# Side-chain swaps in a minibinder against a mycobacterial dehydratase

The target was a putative pterin-4-alpha-carbinolamine dehydratase from Mycobacterium.

Target sequence: MTVSTPEQHEQRASHDASEGKHNVCQGRLAALADAAVSEKLGALPGWQLLDMRLSRAFQCTNFDQSIDFMNRVASIANDINHHPDIAVLDKRSVRVTAWTRKLGYLTDIDFDLAASVEAMYATEFADRPAR

Starting minibinder sequence: MSEKKEFKEILREIRALGERLKAEEGGRPNSPLKRAALELVAYIYLNAAAEGLDPKEFAKEVLEKAKKDEKYREVAEQILKIVNQ

Here is the predicted structure of the unmutated complex.
Amino acid sequence: MTVSTPEQHEQRASHDASEGKHNVCQGRLAALADAAVSEKLGALPGWQLLDMRLSRAFQCTNFDQSIDFMNRVASIANDINHHPDIAVLDKRSVRVTAWTRKLGYLTDIDFDLAASVEAMYATEFADRPAR
Amino acid sequence: MSEKKEFKEILREIRALGERLKAEEGGRPNSPLKRAALELVAYIYLNAAAEGLDPKEFAKEVLEKAKKDEKYREVAEQILKIVNQ
């Protein structure tokens, strides 16, 4: 799968050999082209593009788990220094919405955040027994 | 077979290690080692479905390559000890 228009625009600065090939979170704030967004979104089932923002609702087993999940998302956000909207809805649903506010659209960091949250949910919350 | 369980366990171990390493640094935000762990988890998660490999095997390949990058070396080395033992 190929990244779309930005690569065709010769994004040479993003090809610095010392960082891009091993750094899944590049720290760049360059807006992603639509084809790149589509490709990355395909790797994240359950996430959708809402009003140019990357969003997913996560189901939890009870309210306390929802709060715990929200706090774990906040910890991830603090560590990557990139902060989504997080809302606990209907007691057991936590919606996470990410975008890059400076650009009003998505960057690689939004997808890195989404993947980290998804992996955390899948490994620590999806199989929890109800309390 | 619980391939997805083993894959999820590798990711869980990477995340847990990142939390532990951050705590050893004093628990400050923007921990370089926790960020490295989160970046590895994100990369493995985002790319495992697109590969033709067993997700667990893909994760191990990524970790082996990450040992050669100073940014990820400590995390990758410690996780591979756990996963390969």

All structures and binding effects described here were computed predictions, not measurements.

## E39→D/E51→K

Binder residue E39, in helix 2, lay against target C25, while E51, in a loop, had no stable contact with the target. The E39→D/E51→K mutant was predicted to bind better than the starting design, and both swaps were carried forward. The binder shifted on the target, leaving D39 near the like-charged target D112 and K51 without a partner. These contacts did not explain the gain, and neither swap could be credited separately.

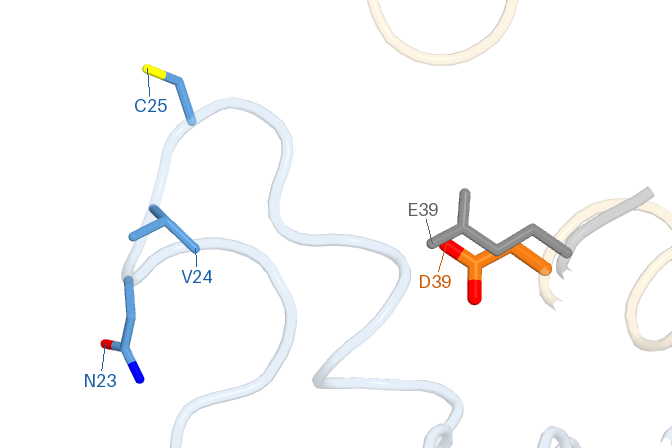
E39→D, with the old side chain in gray, the new one in orange and target N23, V24 and C25 in blue. Each close-up shows one of several predicted models, with close polar atoms joined by dashes; the text counts only contacts that most of the models share.

## R15→E

In binder helix 1, R15 rested on target M120 and formed a salt bridge with E124, but also lay near the target's positive R72. Swapped into the best design so far, R15→E severely impaired predicted binding and was discarded. No reliable pose emerged. A carboxylate may have been repelled by E124 and poorly accommodated beside the nonpolar M120.

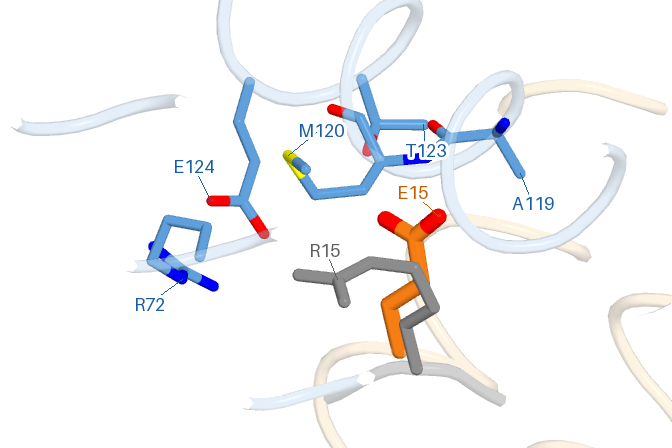
R15→E, overlaid on the earlier pose, with target R72, M120 and E124.

## R15→K/Y45→F

This mutant replaced binder R15, the partner of target M120 and E124, together with Y45 in helix 2, which lay against target E118 and hydrogen-bonded to it. With R15→K/Y45→F, computed binding came out far weaker than for the best design so far, and neither swap was kept. The binder could not be placed with confidence. Phenylalanine lacks tyrosine's hydrogen-bonding hydroxyl, and lysine has less reach than arginine, so either swap or both could have been responsible.

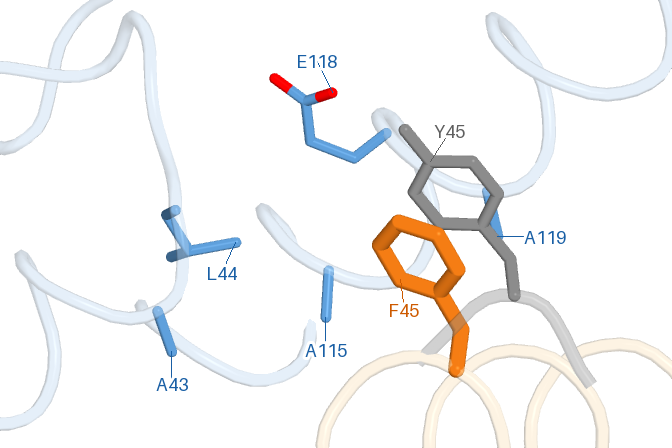
Y45→F with target L44, A115, E118 and A119.

## A42→R

The methyl group of A42, in binder helix 2, sat against target A115. When introduced into the best design so far, A42→R greatly weakened modelled binding, so alanine was retained. The mutant had no dependable pose. A long, charged side chain probably could not fit where the two helices approached so closely.

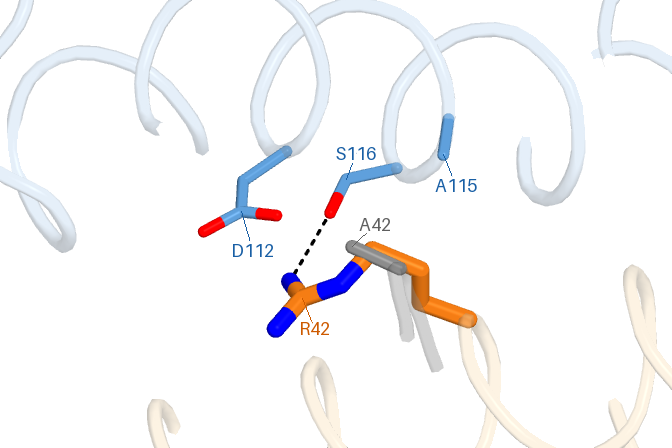
A42→R with target D112, A115 and S116.

## L53→K

L53 occupied a binder loop and made no consistent contact with the target. Carrying L53→K, the binder was predicted to hold the target more tightly than the best design so far, and the swap was adopted. The pose moved, but K53 likewise found no steady partner, so direct contacts offered no explanation.

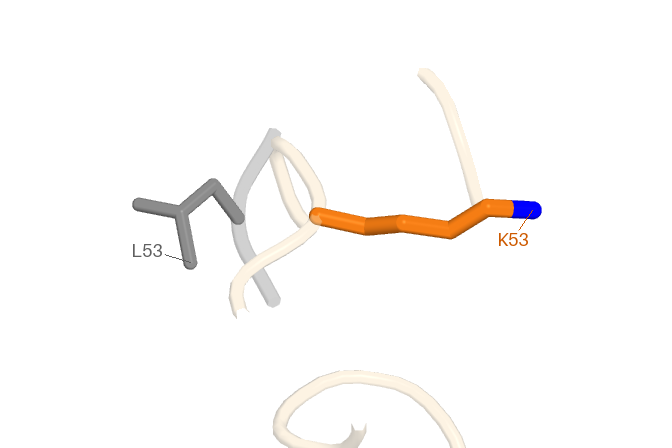
L53→K, with the old binder overlaid on the new pose and no target residue near enough to draw.

## P29→D

P29, in the binder loop between helices 1 and 2, only grazed target D79. The P29→D mutant was expected to bind worse than the best design so far and was set aside. D29 met target N78, but its carboxylate lay close to that of D79. Repulsion between the acids, perhaps with the loss of proline's rigidity, likely outweighed the added contact.

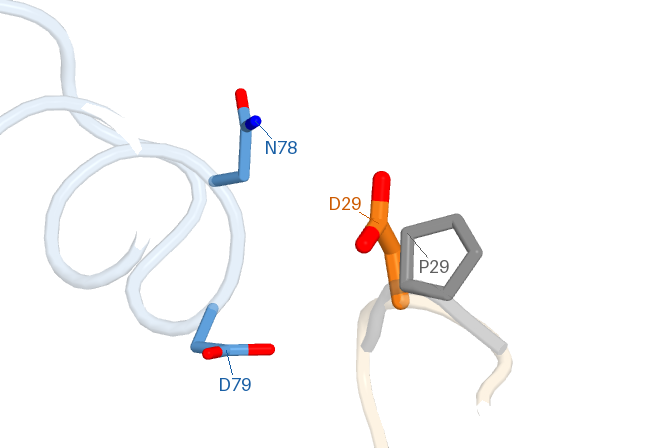
P29→D with target N78 and D79.

## R15→L

Binder R15 still touched target M120, paired with E124 and sat near the like-charged R72. Swapped into the best design so far, R15→L greatly boosted predicted binding and was carried forward. L15 nestled against target A119 and M120. Elsewhere, binder E19 gained a salt bridge with target R72, and binder L38 gained contact with target I76. Leucine probably suited the nonpolar patch, while removing the positive charge may have let R72 approach E19. The bridge to E124 thus appeared dispensable, given a suitable replacement.

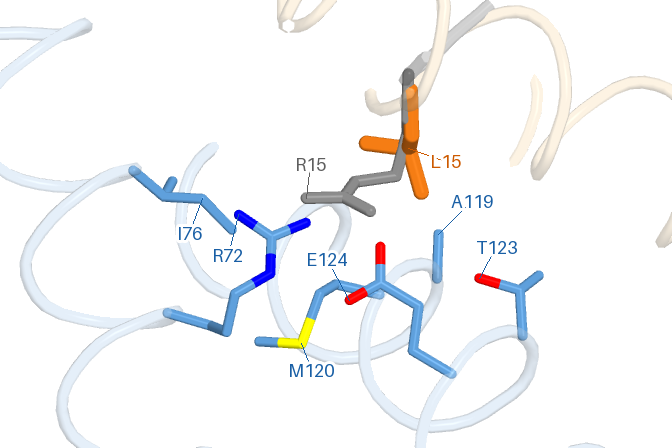
R15→L with target R72, I76, A119, M120 and E124.

## K22→F

K22, in binder helix 1, ran alongside target D79 and formed a salt bridge with it. With K22→F, modelled binding came out much weaker than for the best design so far, and lysine stayed. F22 only brushed D79, while binder L38 gained contact with D79 and lost it with target I80. The likely cause was the lost charge pairing, which an aromatic ring could not replace.

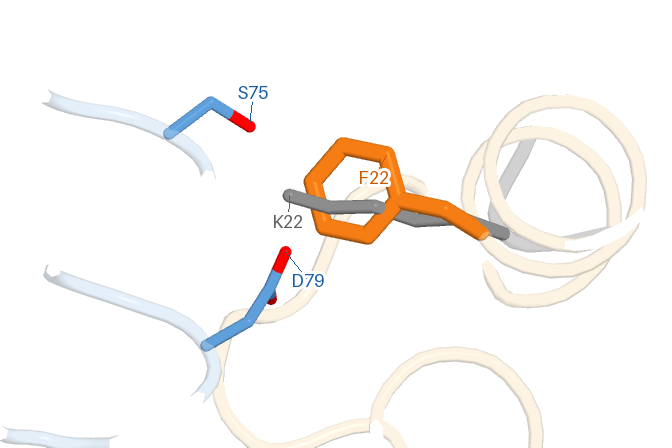
K22→F with target S75 and D79.

## L46→R

L46, in binder helix 2, sat in a hydrophobic patch formed by target L44, F111 and A115. When introduced into the best design so far, L46→R sharply impaired computed binding and was rejected. R46 still touched A115 and formed a salt bridge with target D112, but lay near the target's positive K40. Binder Y45 gained a hydrogen bond to target E118, whereas binder L15 and L38 parted from target A119 and I80, respectively. The new polar interactions apparently could not repay the lost hydrophobic packing.

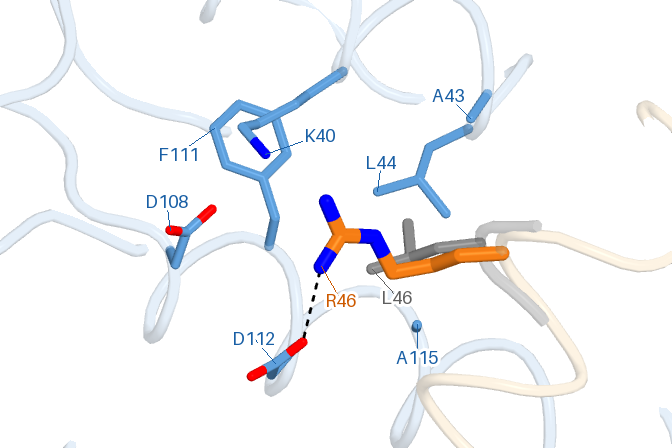
L46→R with target K40, L44, F111, D112 and A115.

## R12→M

R12, in binder helix 1, leaned on target T123 and hydrogen-bonded to its backbone. For R12→M, the prediction was looser binding than for the best design so far, and the swap was dropped. M12 preserved the packing against T123 but could not donate the hydrogen bond, which plausibly accounted for the decline.

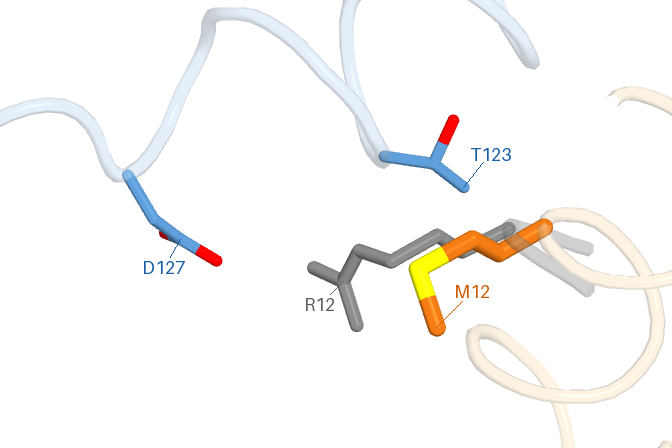
R12→M with target T123 and D127.

## L46→Y

This swap put an aromatic ring in place of binder L46, which contacted target L44, F111 and A115. The L46→Y mutant was predicted to bind far worse than the best design so far and was not kept. In a shifted pose, Y46 lay against target K40, A43 and L44, having left F111 and A115, and binder L15 lost target A119. Like arginine, tyrosine may have been too large and polar for the space leucine filled.

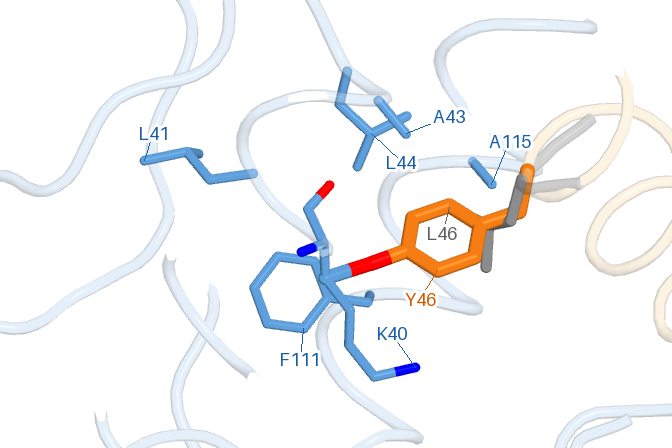
L46→Y, with the old binder overlaid on the new pose, beside target K40, A43, L44, F111 and A115.

## L38→N

L38, in binder helix 2, pressed against target I76 and I80 and made a backbone hydrogen bond to S116. Swapped into the best design so far, L38→N strongly reduced predicted binding and was discarded. N38 retained I80 and the backbone bond, but not I76. Binder K22 also lost its packing against target D79, although binder Y45 gained a hydrogen bond to target E118. A polar amide was presumably a poor match for the isoleucine surface.

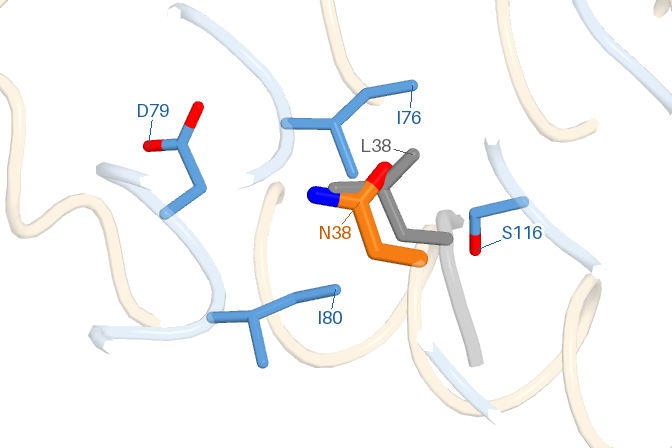
L38→N with target I76, D79, I80 and S116.

## K8→L

K8, in binder helix 1, touched target T123 and donated a hydrogen bond to the backbone of A122. With K8→L, computed binding came out about equal to that of the best design so far, which remained unchanged. L8 maintained the T123 contact without the hydrogen bond. That bond may have contributed little, or leucine's packing may have offset its loss.

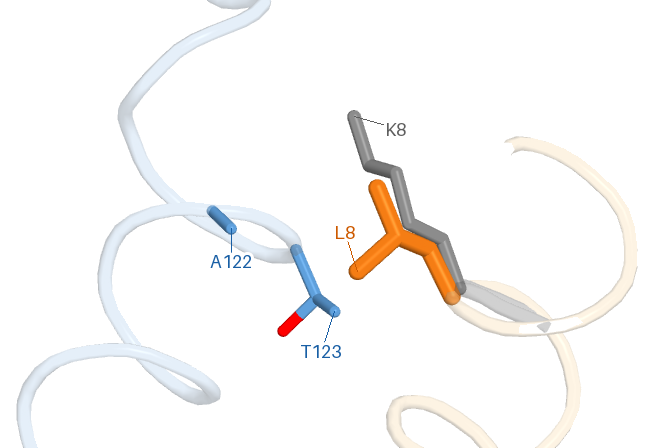
K8→L, with the old binder overlaid on the new pose, beside target A122 and T123.

## L38→I

Binder L38, with its packing against target I76 and I80 and its backbone bond to S116, was exchanged for its isomer. When introduced into the best design so far, L38→I impaired modelled binding, and leucine was retained. I38 still reached both isoleucines, but the bond to S116 was gone. Branching nearer the backbone may have disturbed the local fit, suggesting that shape mattered here as well as hydrophobicity.

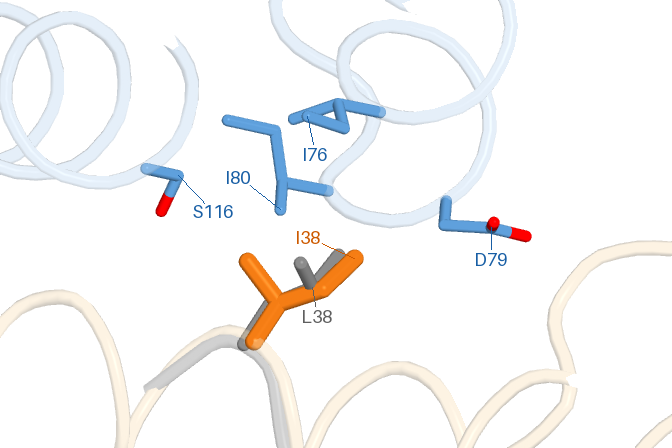
L38→I with target I76, I80 and S116.

## L11→M/L15→F

In binder helix 1, L11 made glancing contact with target A119 and T123, while L15 rested on A119 and M120. Carrying L11→M/L15→F, the binder was expected to hold the target much more loosely than the best design so far, and both swaps were dropped. M11 skimmed only T123, F15 kept leucine's partners, and binder Y45 lost contact with target A115. The bulkier ring may have wedged the surfaces apart, but its effect could not be separated from that of M11.

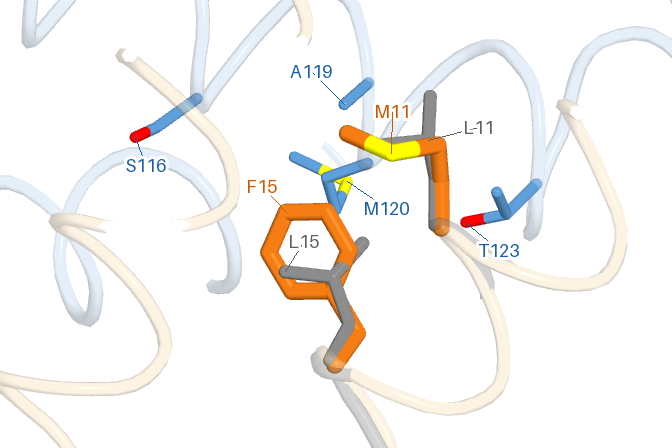
L11→M/L15→F, with the old binder overlaid on the new pose, beside target A119, M120 and T123.

## K5→E/R28→K

K5, in binder helix 1, had no persistent target contact, and the loop residue R28 scarcely reached target D79. The K5→E/R28→K mutant was predicted to bind about as well as the best design so far and was not adopted. Neither new side chain engaged the target steadily, consistent with peripheral positions. Binder K8 lost its hydrogen bond to target A122, again suggesting that this bond mattered little.

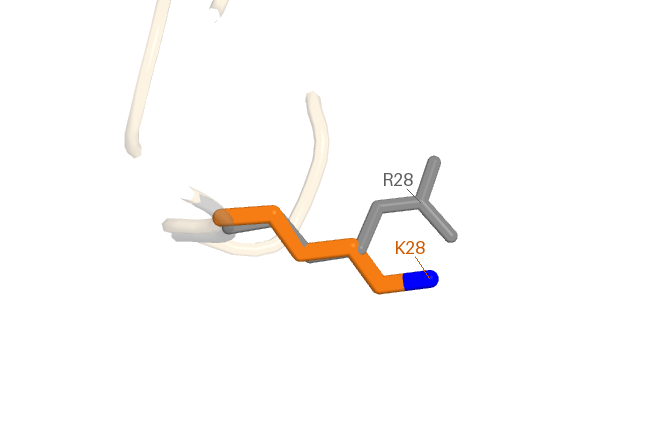
R28→K, with no target residue near enough to draw.

## R35→M

R35, in binder helix 2, lay across target I80. Swapped into the best design so far, R35→M severely weakened computed binding and was rejected. The binder repositioned, and M35 made only marginal contact with target D79. Arginine's long side chain may have helped seat helix 2 against I80, although the contacts did not fully explain so large a loss.

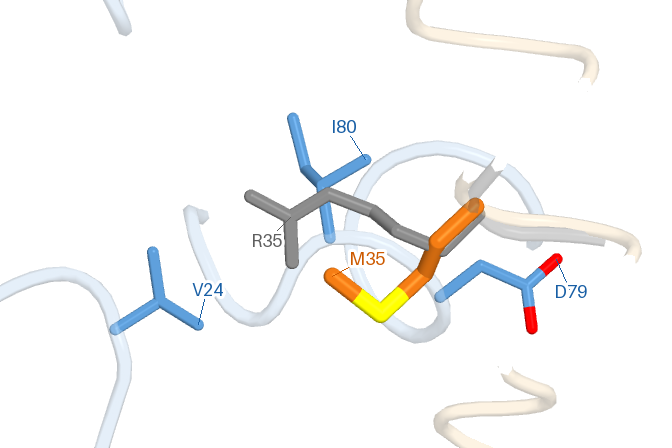
R35→M with target V24, D79 and I80.

## The design carrying R15→L/E39→D/E51→K/L53→K

The best design overall combined R15→L/E39→D/E51→K/L53→K. It was predicted to bind far better than the starting minibinder, with a confidently modelled interface.

Final sequence: MSEKKEFKEILREILALGERLKAEEGGRPNSPLKRAALDLVAYIYLNAAAKGKDPKEFAKEVLEKAKKDEKYREVAEQILKIVNQ

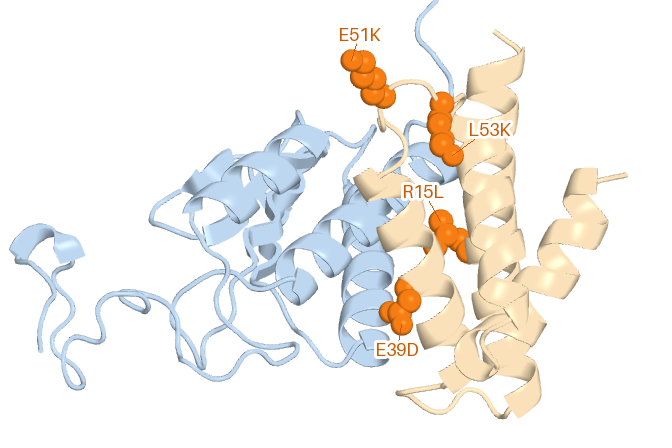
The whole final complex, with the target in pale blue, the binder in pale orange and the side chains changed by R15→L/E39→D/E51→K/L53→K as orange spheres.

The predictions favored a closely fitted hydrophobic core built on binder leucines: L15 against target A119 and M120, L38 against I76 and I80, and L46 against L44, F111 and A115. Between them, binder position 42 favored small alanine over arginine, and Y45 covered target L44, A115, E118 and A119, although it was never swapped alone.

Around this core, the favored design placed long, charged side chains. Binder K22 and K34 paired with target D79, E19 paired with target R72, R12 bonded to the backbone of target T123, and R35 lay on target I80. Binder positions 5, 8 and 28 tolerated the swaps tried, while the predicted gains from E39→D/E51→K and L53→K came with pose shifts and gave no clear side-chain rule.

The predictions argued against charge or polarity at the core leucines, extra bulk at positions 42 and 46, branching near the backbone at 38, an acid at 29 beside target D79, and nonpolar replacements for R12, K22 or R35.